# Pairing a helical minibinder with a Myxococcus ParB/Sulfiredoxin domain

This site posed a problem of mixed chemistry. Phenylalanine rings and a proline lay among acidic and basic side chains, so a binder had to cover nonpolar surface without stranding charges away from water. The target was a ParB/Sulfiredoxin domain-containing protein from Myxococcus, and the binder had 63 residues, with two helices facing the site.

Target sequence: MDYSDHVVEVHPFEIFPRHEVRDAARLERIATSMAVDGWVGRPLLAIGDQGVTGSHRLAAARRLGVEVPVVVVDECERLTLAPRDGGADVYFDGVRLFEEEQFLAAFAELGLAVAVSLLNDEMAANNAE

Starting binder: ALEAVRELRRSIARELGHQYTRAVNAGDDASAARFEQQDKDNGSDFLEFKIRYRERMRRERRQ

Modelled complex:
Amino acid sequence: MDYSDHVVEVHPFEIFPRHEVRDAARLERIATSMAVDGWVGRPLLAIGDQGVTGSHRLAAARRLGVEVPVVVVDECERLTLAPRDGGADVYFDGVRLFEEEQFLAAFAELGLAVAVSLLNDEMAANNAE
Amino acid sequence: ALEAVRELRRSIARELGHQYTRAVNAGDDASAARFEQQDKDNGSDFLEFKIRYRERMRRERRQ
């Protein structure tokens, strides 16, 4: 499944980060690269307005005012958002999701092949670091 | 109605994002923090609106 056909470009303030950015050095490296080349690589993954991947890339884009490519999974009866300060918690069948494997399992159960593919690529990239 | 509110939320987020970037470029950390907080508040307001909207739609379908 080629997720590039499902990408929308949005301002980075439209997407809530999943995590606080804790690695300042990684953020600075990404921001430096993005200032020169813009957004490069795979899009972000979000559920509605809530980001799932790419918190450091999102923070860099926010700093620079650069639009971000995003694949958006729609909320549904089984996959819901609950507000929290600065974003939302994600629930699948009433169970709060925390880890990437949980998101992957939820997307697979819902038959969301594009989201599964994108999250797998994100996890593979993170492991190769 | 939901789409109109979503677009208003997005428009406000874009404006706050522009102001945030200007503050960061000027080294004005206090203003950058204020704009970021205003965006968090704007996003939270929209999330609360979505929940209330869905509840209203569900009730109206039962009637």

All structures and effects on binding came from computational prediction, not measurement. Each mutant was compared with the parent sequence, the best design at that point. Mutations always refer to binder residues.

## Helix 2 against the target's rings

The first mutant combined Phe35→Met and Leu47→Tyr. Phe35 had grazed target Phe13, while Leu47 had rested against target Phe16 and Pro83. Predicted binding dropped steeply, and no reliable placement of the binder emerged. Tyrosine may have been too bulky, but the pair could not establish that.

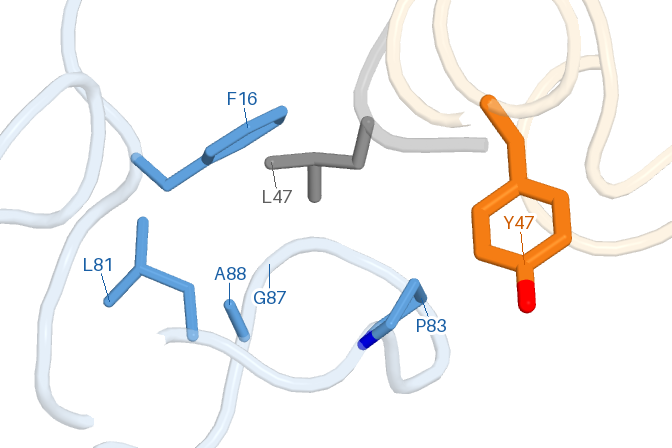
Leu47→Tyr overlaid on the parent's pose near target Phe16, Leu81 and Pro83, with the old side chain gray, the new one orange and target residues blue. These views use one predicted model apiece and draw its polar contacts as dashes; the text goes by what most predictions agree on, which may be fewer bonds.

Phe35→Met was then made alone, replacing the ring at the fringe of target Phe13. The model reported severely impaired binding, again without a dependable complex. So faint a contact did not explain the loss; perhaps the ring supported the binder's own fold. This mutation could account for the previous result, leaving Tyr47 unjudged.

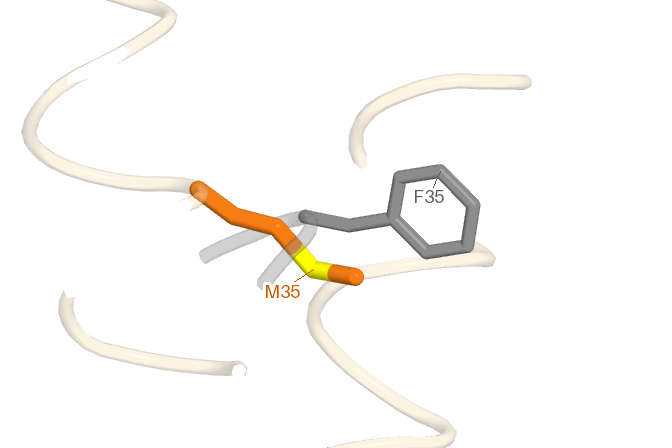
Phe35→Met, with no target residue near enough to be drawn.

## The Arg62 edge and the flank of helix 2

Thr21→His changed a helix 1 residue that hydrogen-bonded to the backbone of target Arg62 and lay against Gly65. Predicted affinity went down. Histidine touched target Leu64 and Gly65 but lacked the hydrogen bond, which probably mattered more than the added contact.

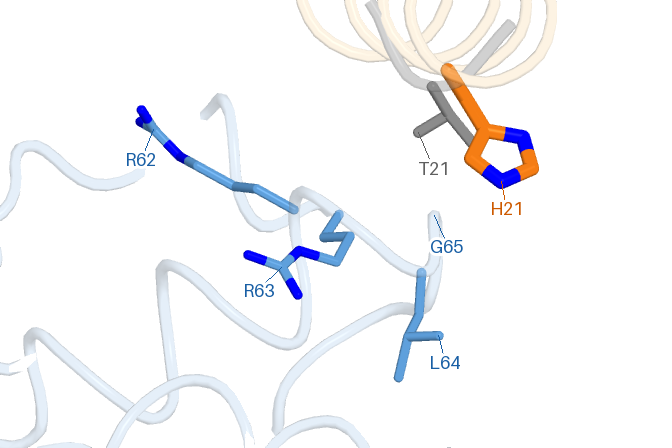
Thr21→His beside target Arg62, Arg63, Leu64 and Gly65.

Ser44→Met lengthened a helix 2 residue that had only brushed target Phe16, Arg84 and Gly86. Computed binding fell sharply, and the binder's position became uncertain. There may have been too little room for a long side chain.

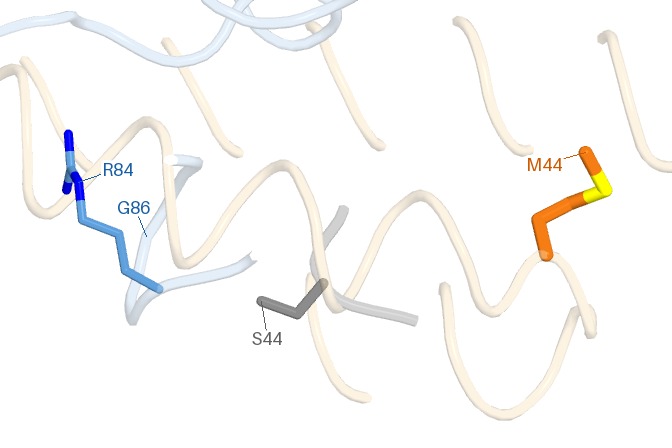
Ser44→Met overlaid on the parent's pose near target Arg84 and Gly86.

Thr21→Asn returned to the threonine bonded to the target's Arg62 backbone. The model indicated essentially unaltered binding. Asparagine hydrogen-bonded to the backbones of target Arg62 and Arg63, suggesting that another small polar residue could do the same job. The parent kept threonine.

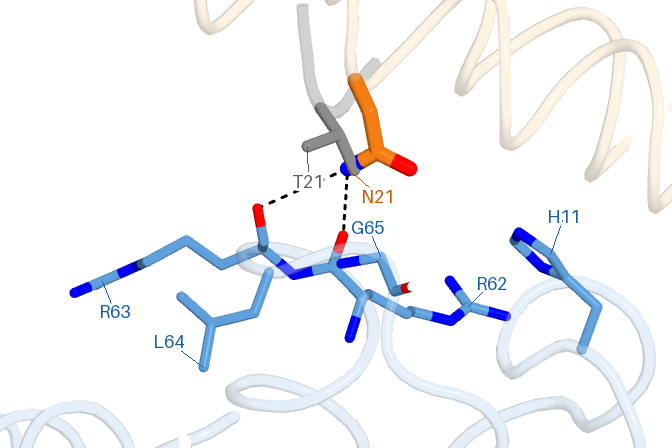
Thr21→Asn among target His11, Arg62, Arg63, Leu64 and Gly65.

Thr21→Trp came together with Asp39→Leu, which removed a helix 2 carboxylate that touched target Phe13 and formed a salt bridge with Arg62. Predicted affinity went far down, with no trustworthy docking. Both polar partners of Arg62 had been replaced, and either change could have been responsible.

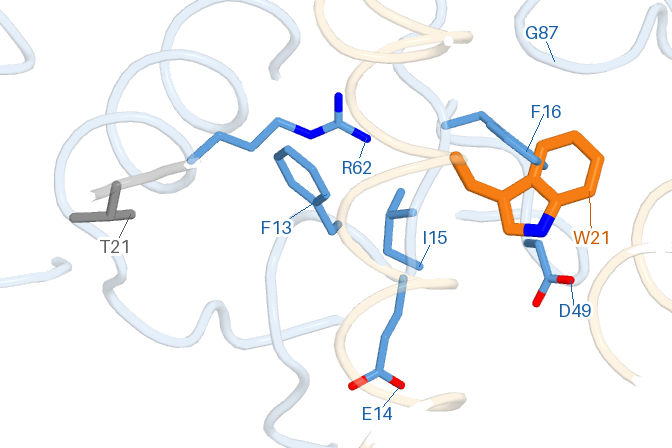
Thr21→Trp overlaid on the parent's pose, with target residues including Phe13, Phe16 and Arg62.

Glu36→Tyr and Phe46→Lys both altered helix 2. Glu36 had skimmed target Phe13 and Arg62, and Phe46 had leaned on target Asp49. Modelled binding dropped heavily, and no arrangement was convincing. Lysine might have complemented Asp49, but any such benefit was apparently outweighed by losing the ring or adding bulk at position 36.

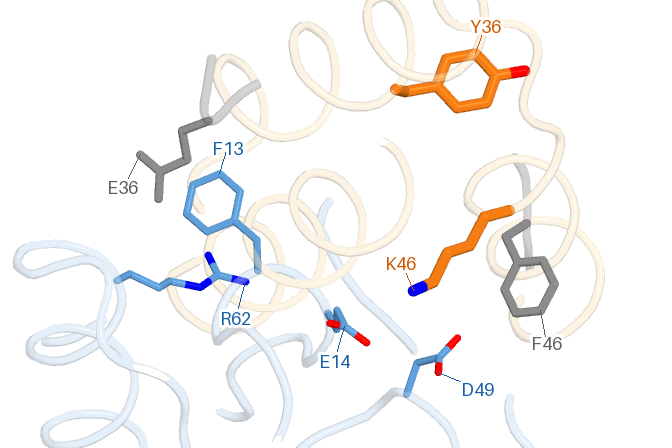
Glu36→Tyr and Phe46→Lys overlaid on the parent's pose, with target Phe13, Glu14, Asp49 and Arg62.

Val24→Ser was paired with Lys50→Arg. Val24, on helix 1, had just reached target Arg63, while Lys50, on helix 2, had formed salt bridges with target Asp49 and Glu75. The model showed impaired binding. Serine made no consistent target contact, and arginine engaged Glu75 but not Asp49. Either loss might have explained the decline.

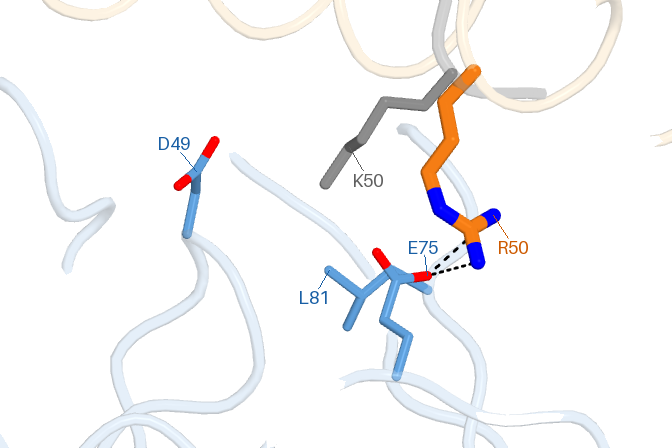
Lys50→Arg near target Asp49, Glu75 and Leu81.

Asp39→Tyr, made alone, replaced the acid that sat against target Phe13 and paired with Arg62. Predicted affinity went down sharply, and the complex could not be placed reliably. Together with the leucine mutant, this suggested a need for a compact, negatively charged group, although size and charge were not separated.

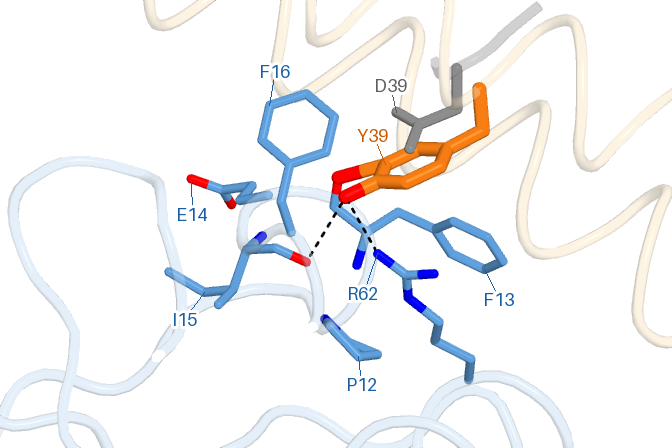
Asp39→Tyr near target Phe13, Phe16 and Arg62.

Thr21→Arg again changed the residue beside target Gly65 and the Arg62 backbone. Expected binding fell a long way, without a credible bound structure. A long cation probably suited neither the space nor the neighboring target Arg62 and Arg63. Of the replacements at this position, only small, neutral asparagine had been tolerated.

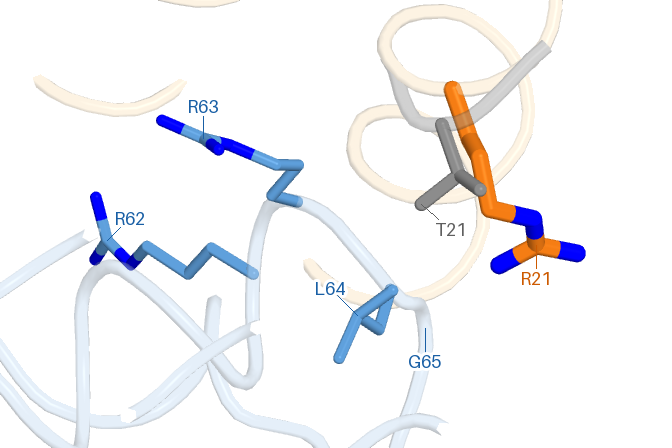
Thr21→Arg beside target Arg62, Arg63, Leu64 and Gly65.

## Around Phe13, Glu14 and Pro83

Tyr20→Trp and Leu47→Val enlarged a helix 1 ring lying against target Phe13 and Arg62 and shortened the leucine against target Phe16 and Pro83. The model gave about the same binding, so neither was carried forward. Tryptophan kept the old contacts and added Arg63, while valine met Leu81, Ala82 and Pro83. Binder Gln37 and Ser44 gained hydrogen bonds to target Asp85 and the Arg84 backbone, respectively, but binder Asp41 approached the like-charged Asp85. Gains and costs may have cancelled.

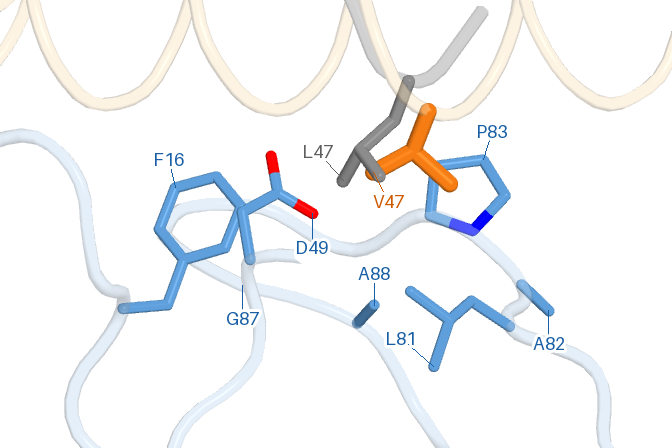
Leu47→Val near target Phe16, Leu81, Ala82 and Pro83.

Arg14→Met and Leu16→Glu both lay on helix 1. Arg14 had contacted target His11 and formed a salt bridge with Glu14, and Leu16 had touched target Phe13. Predicted affinity went down greatly, leaving the binding mode unresolved. Removing a cation and adding an acid near Glu14 were both plausible causes.

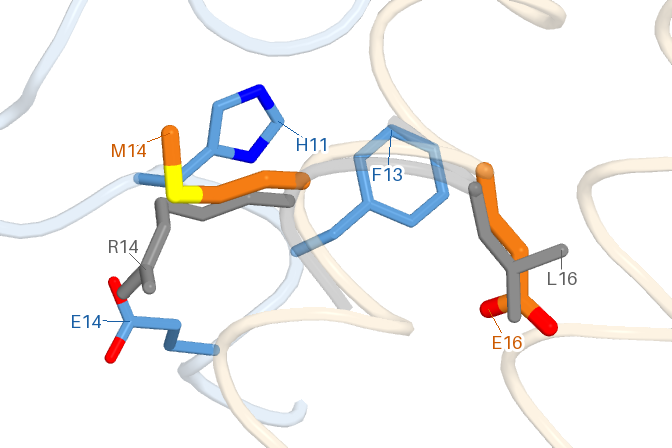
Arg14→Met and Leu16→Glu with target His11, Phe13 and Glu14.

Ala13→Leu accompanied Tyr20→Asp. Ala13, on helix 1, had nestled against target Phe13 and Glu14, and Tyr20 had covered Phe13 and Arg62. Computed binding dropped severely, with no settled placement. Leucine may have crowded a close approach, or aspartate may have left Phe13 uncovered; the effects could not be separated.

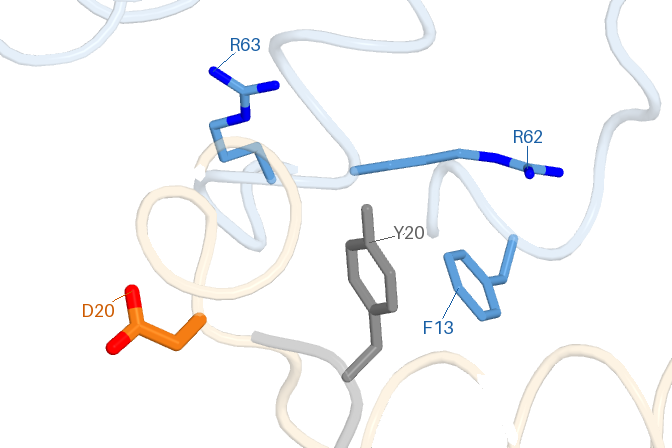
Tyr20→Asp overlaid on the parent's pose near target Phe13, Arg62 and Arg63.

Arg9→Met was combined with Leu47→Lys. Arg9, on helix 1, had touched target Glu14 and hydrogen-bonded to its backbone, while Leu47 had covered target Phe16 and Pro83. The model returned greatly impaired binding and no dependable complex. Burying lysine on nonpolar surface was a likely cost, though methionine may also have sacrificed the hydrogen bond.

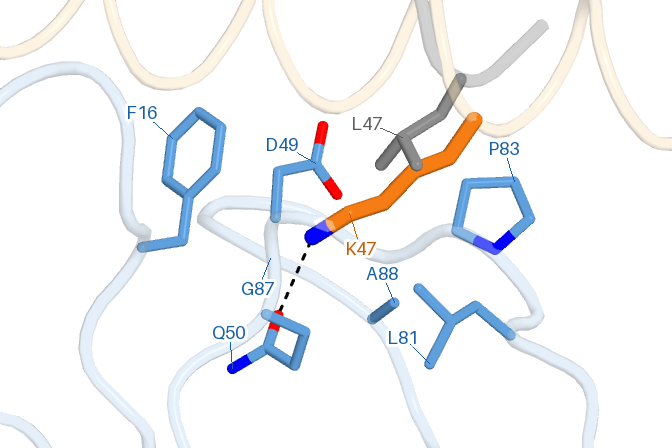
Leu47→Lys among target residues including Phe16, Leu81, Pro83 and Ala88.

## The surface around Asp49 and Phe16

Arg9→Tyr and Lys50→Tyr replaced the arginine bonded to the target's Glu14 backbone and the lysine paired with target Asp49 and Glu75. Predicted affinity went up, and this mutant became the parent sequence. Tyr9 retained the backbone hydrogen bond and lay against Asp49, while Tyr50 rested on Glu75 and Leu81.

The surrounding charges also changed partners. Binder Arg6 formed salt bridges with Asp49 and Glu75, and binder Arg10 switched from Glu14 to Asp49. Binder Phe46 lost its contact with Asp49, and Arg54 its salt bridge to Glu75. The rings probably added packing while other arginines satisfied the acids, but neither mutation could be credited alone.

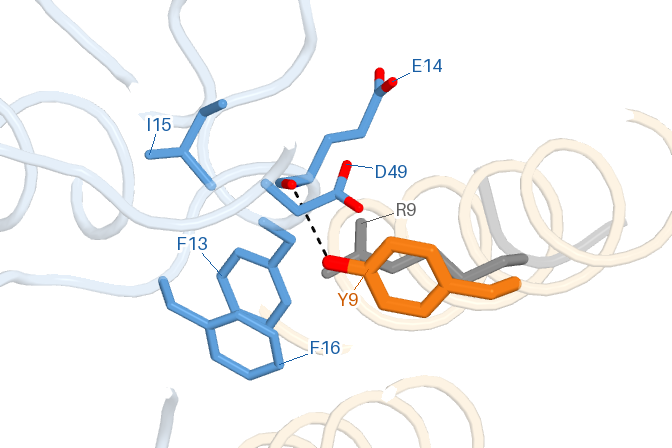
Arg9→Tyr near target Phe13, Glu14, Phe16 and Asp49.

Gly43→Tyr, made on this new parent, added a side chain to helix 2 where glycine had scarcely met target Phe16. Predicted binding rose markedly, and the mutation was kept. Tyrosine lay against target Phe16 and Gly87 and hydrogen-bonded to Gln50. It likely filled vacant space while satisfying its hydroxyl, and replacing glycine may also have steadied the helix.

Binder Lys40 now reached Phe16 as Leu47 left it, and binder Tyr20 and Thr21 re-engaged Arg62. Binder Arg10 and Ala13 no longer lay against Glu14.

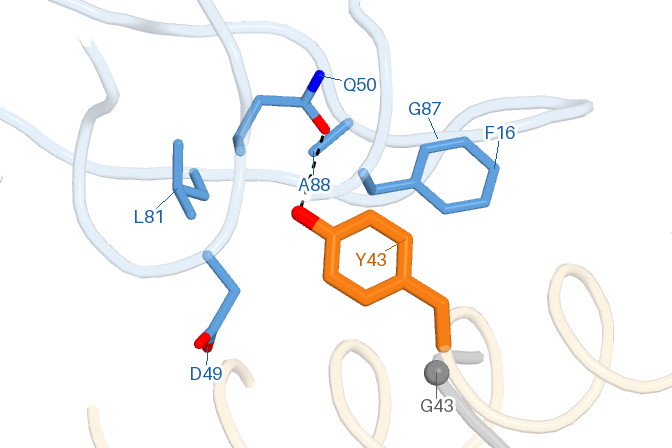
Gly43→Tyr near target Phe16, Asp49, Gln50 and Gly87.

## What the target wanted from a binder

The best design carried Arg9→Tyr, Gly43→Tyr and Lys50→Tyr. Its predicted binding far exceeded that of the starting binder, and its interface was modelled with confidence.

Final binder: ALEAVRELYRSIARELGHQYTRAVNAGDDASAARFEQQDKDNYSDFLEFYIRYRERMRRERRQ

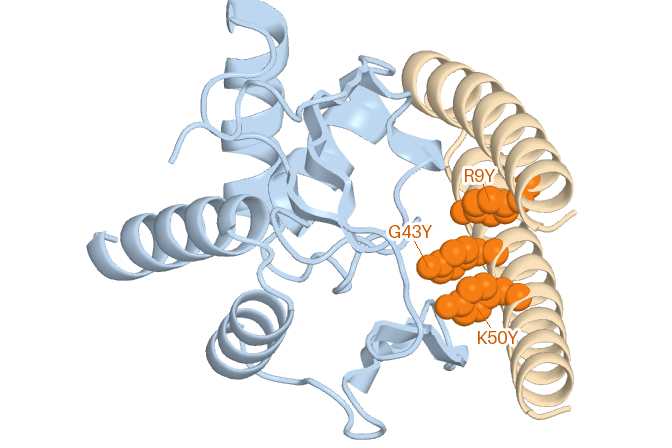
The final complex, with the target pale blue, the binder pale orange and the mutated side chains as orange spheres.

The predictions favored aromatic coverage bordered by matched charges. The clearest gain came from Tyr43 over target Phe16 and Gln50, while Tyr9 and Tyr50 were supported only as a pair. Binder Ala13 and a ring at position 20 covered target Phe13, and aliphatic residues at 47 and 51 covered Pro83.

At the target's Arg62 edge, the predictions favored Asp39 and a small, neutral hydrogen-bonding residue, threonine or asparagine, at 21. Binder arginines served the target's acids in the final model: Arg6 with Asp49 and Glu75, Arg10 with Asp49, Arg14 with Glu14, and Arg54 and Arg61 with Glu77.

The clearest changes to avoid were histidine or arginine at 21, tyrosine at 39, and methionine at 35 or 44. Leucine at 13, acids at 16 or 20, and lysine at 46 or 47 were suspect only from paired mutations. Light contact was no guide to tolerance, since Phe35, Ser44 and Gly43 had all merely grazed the target, yet of these single changes only the one at 43 improved predicted binding.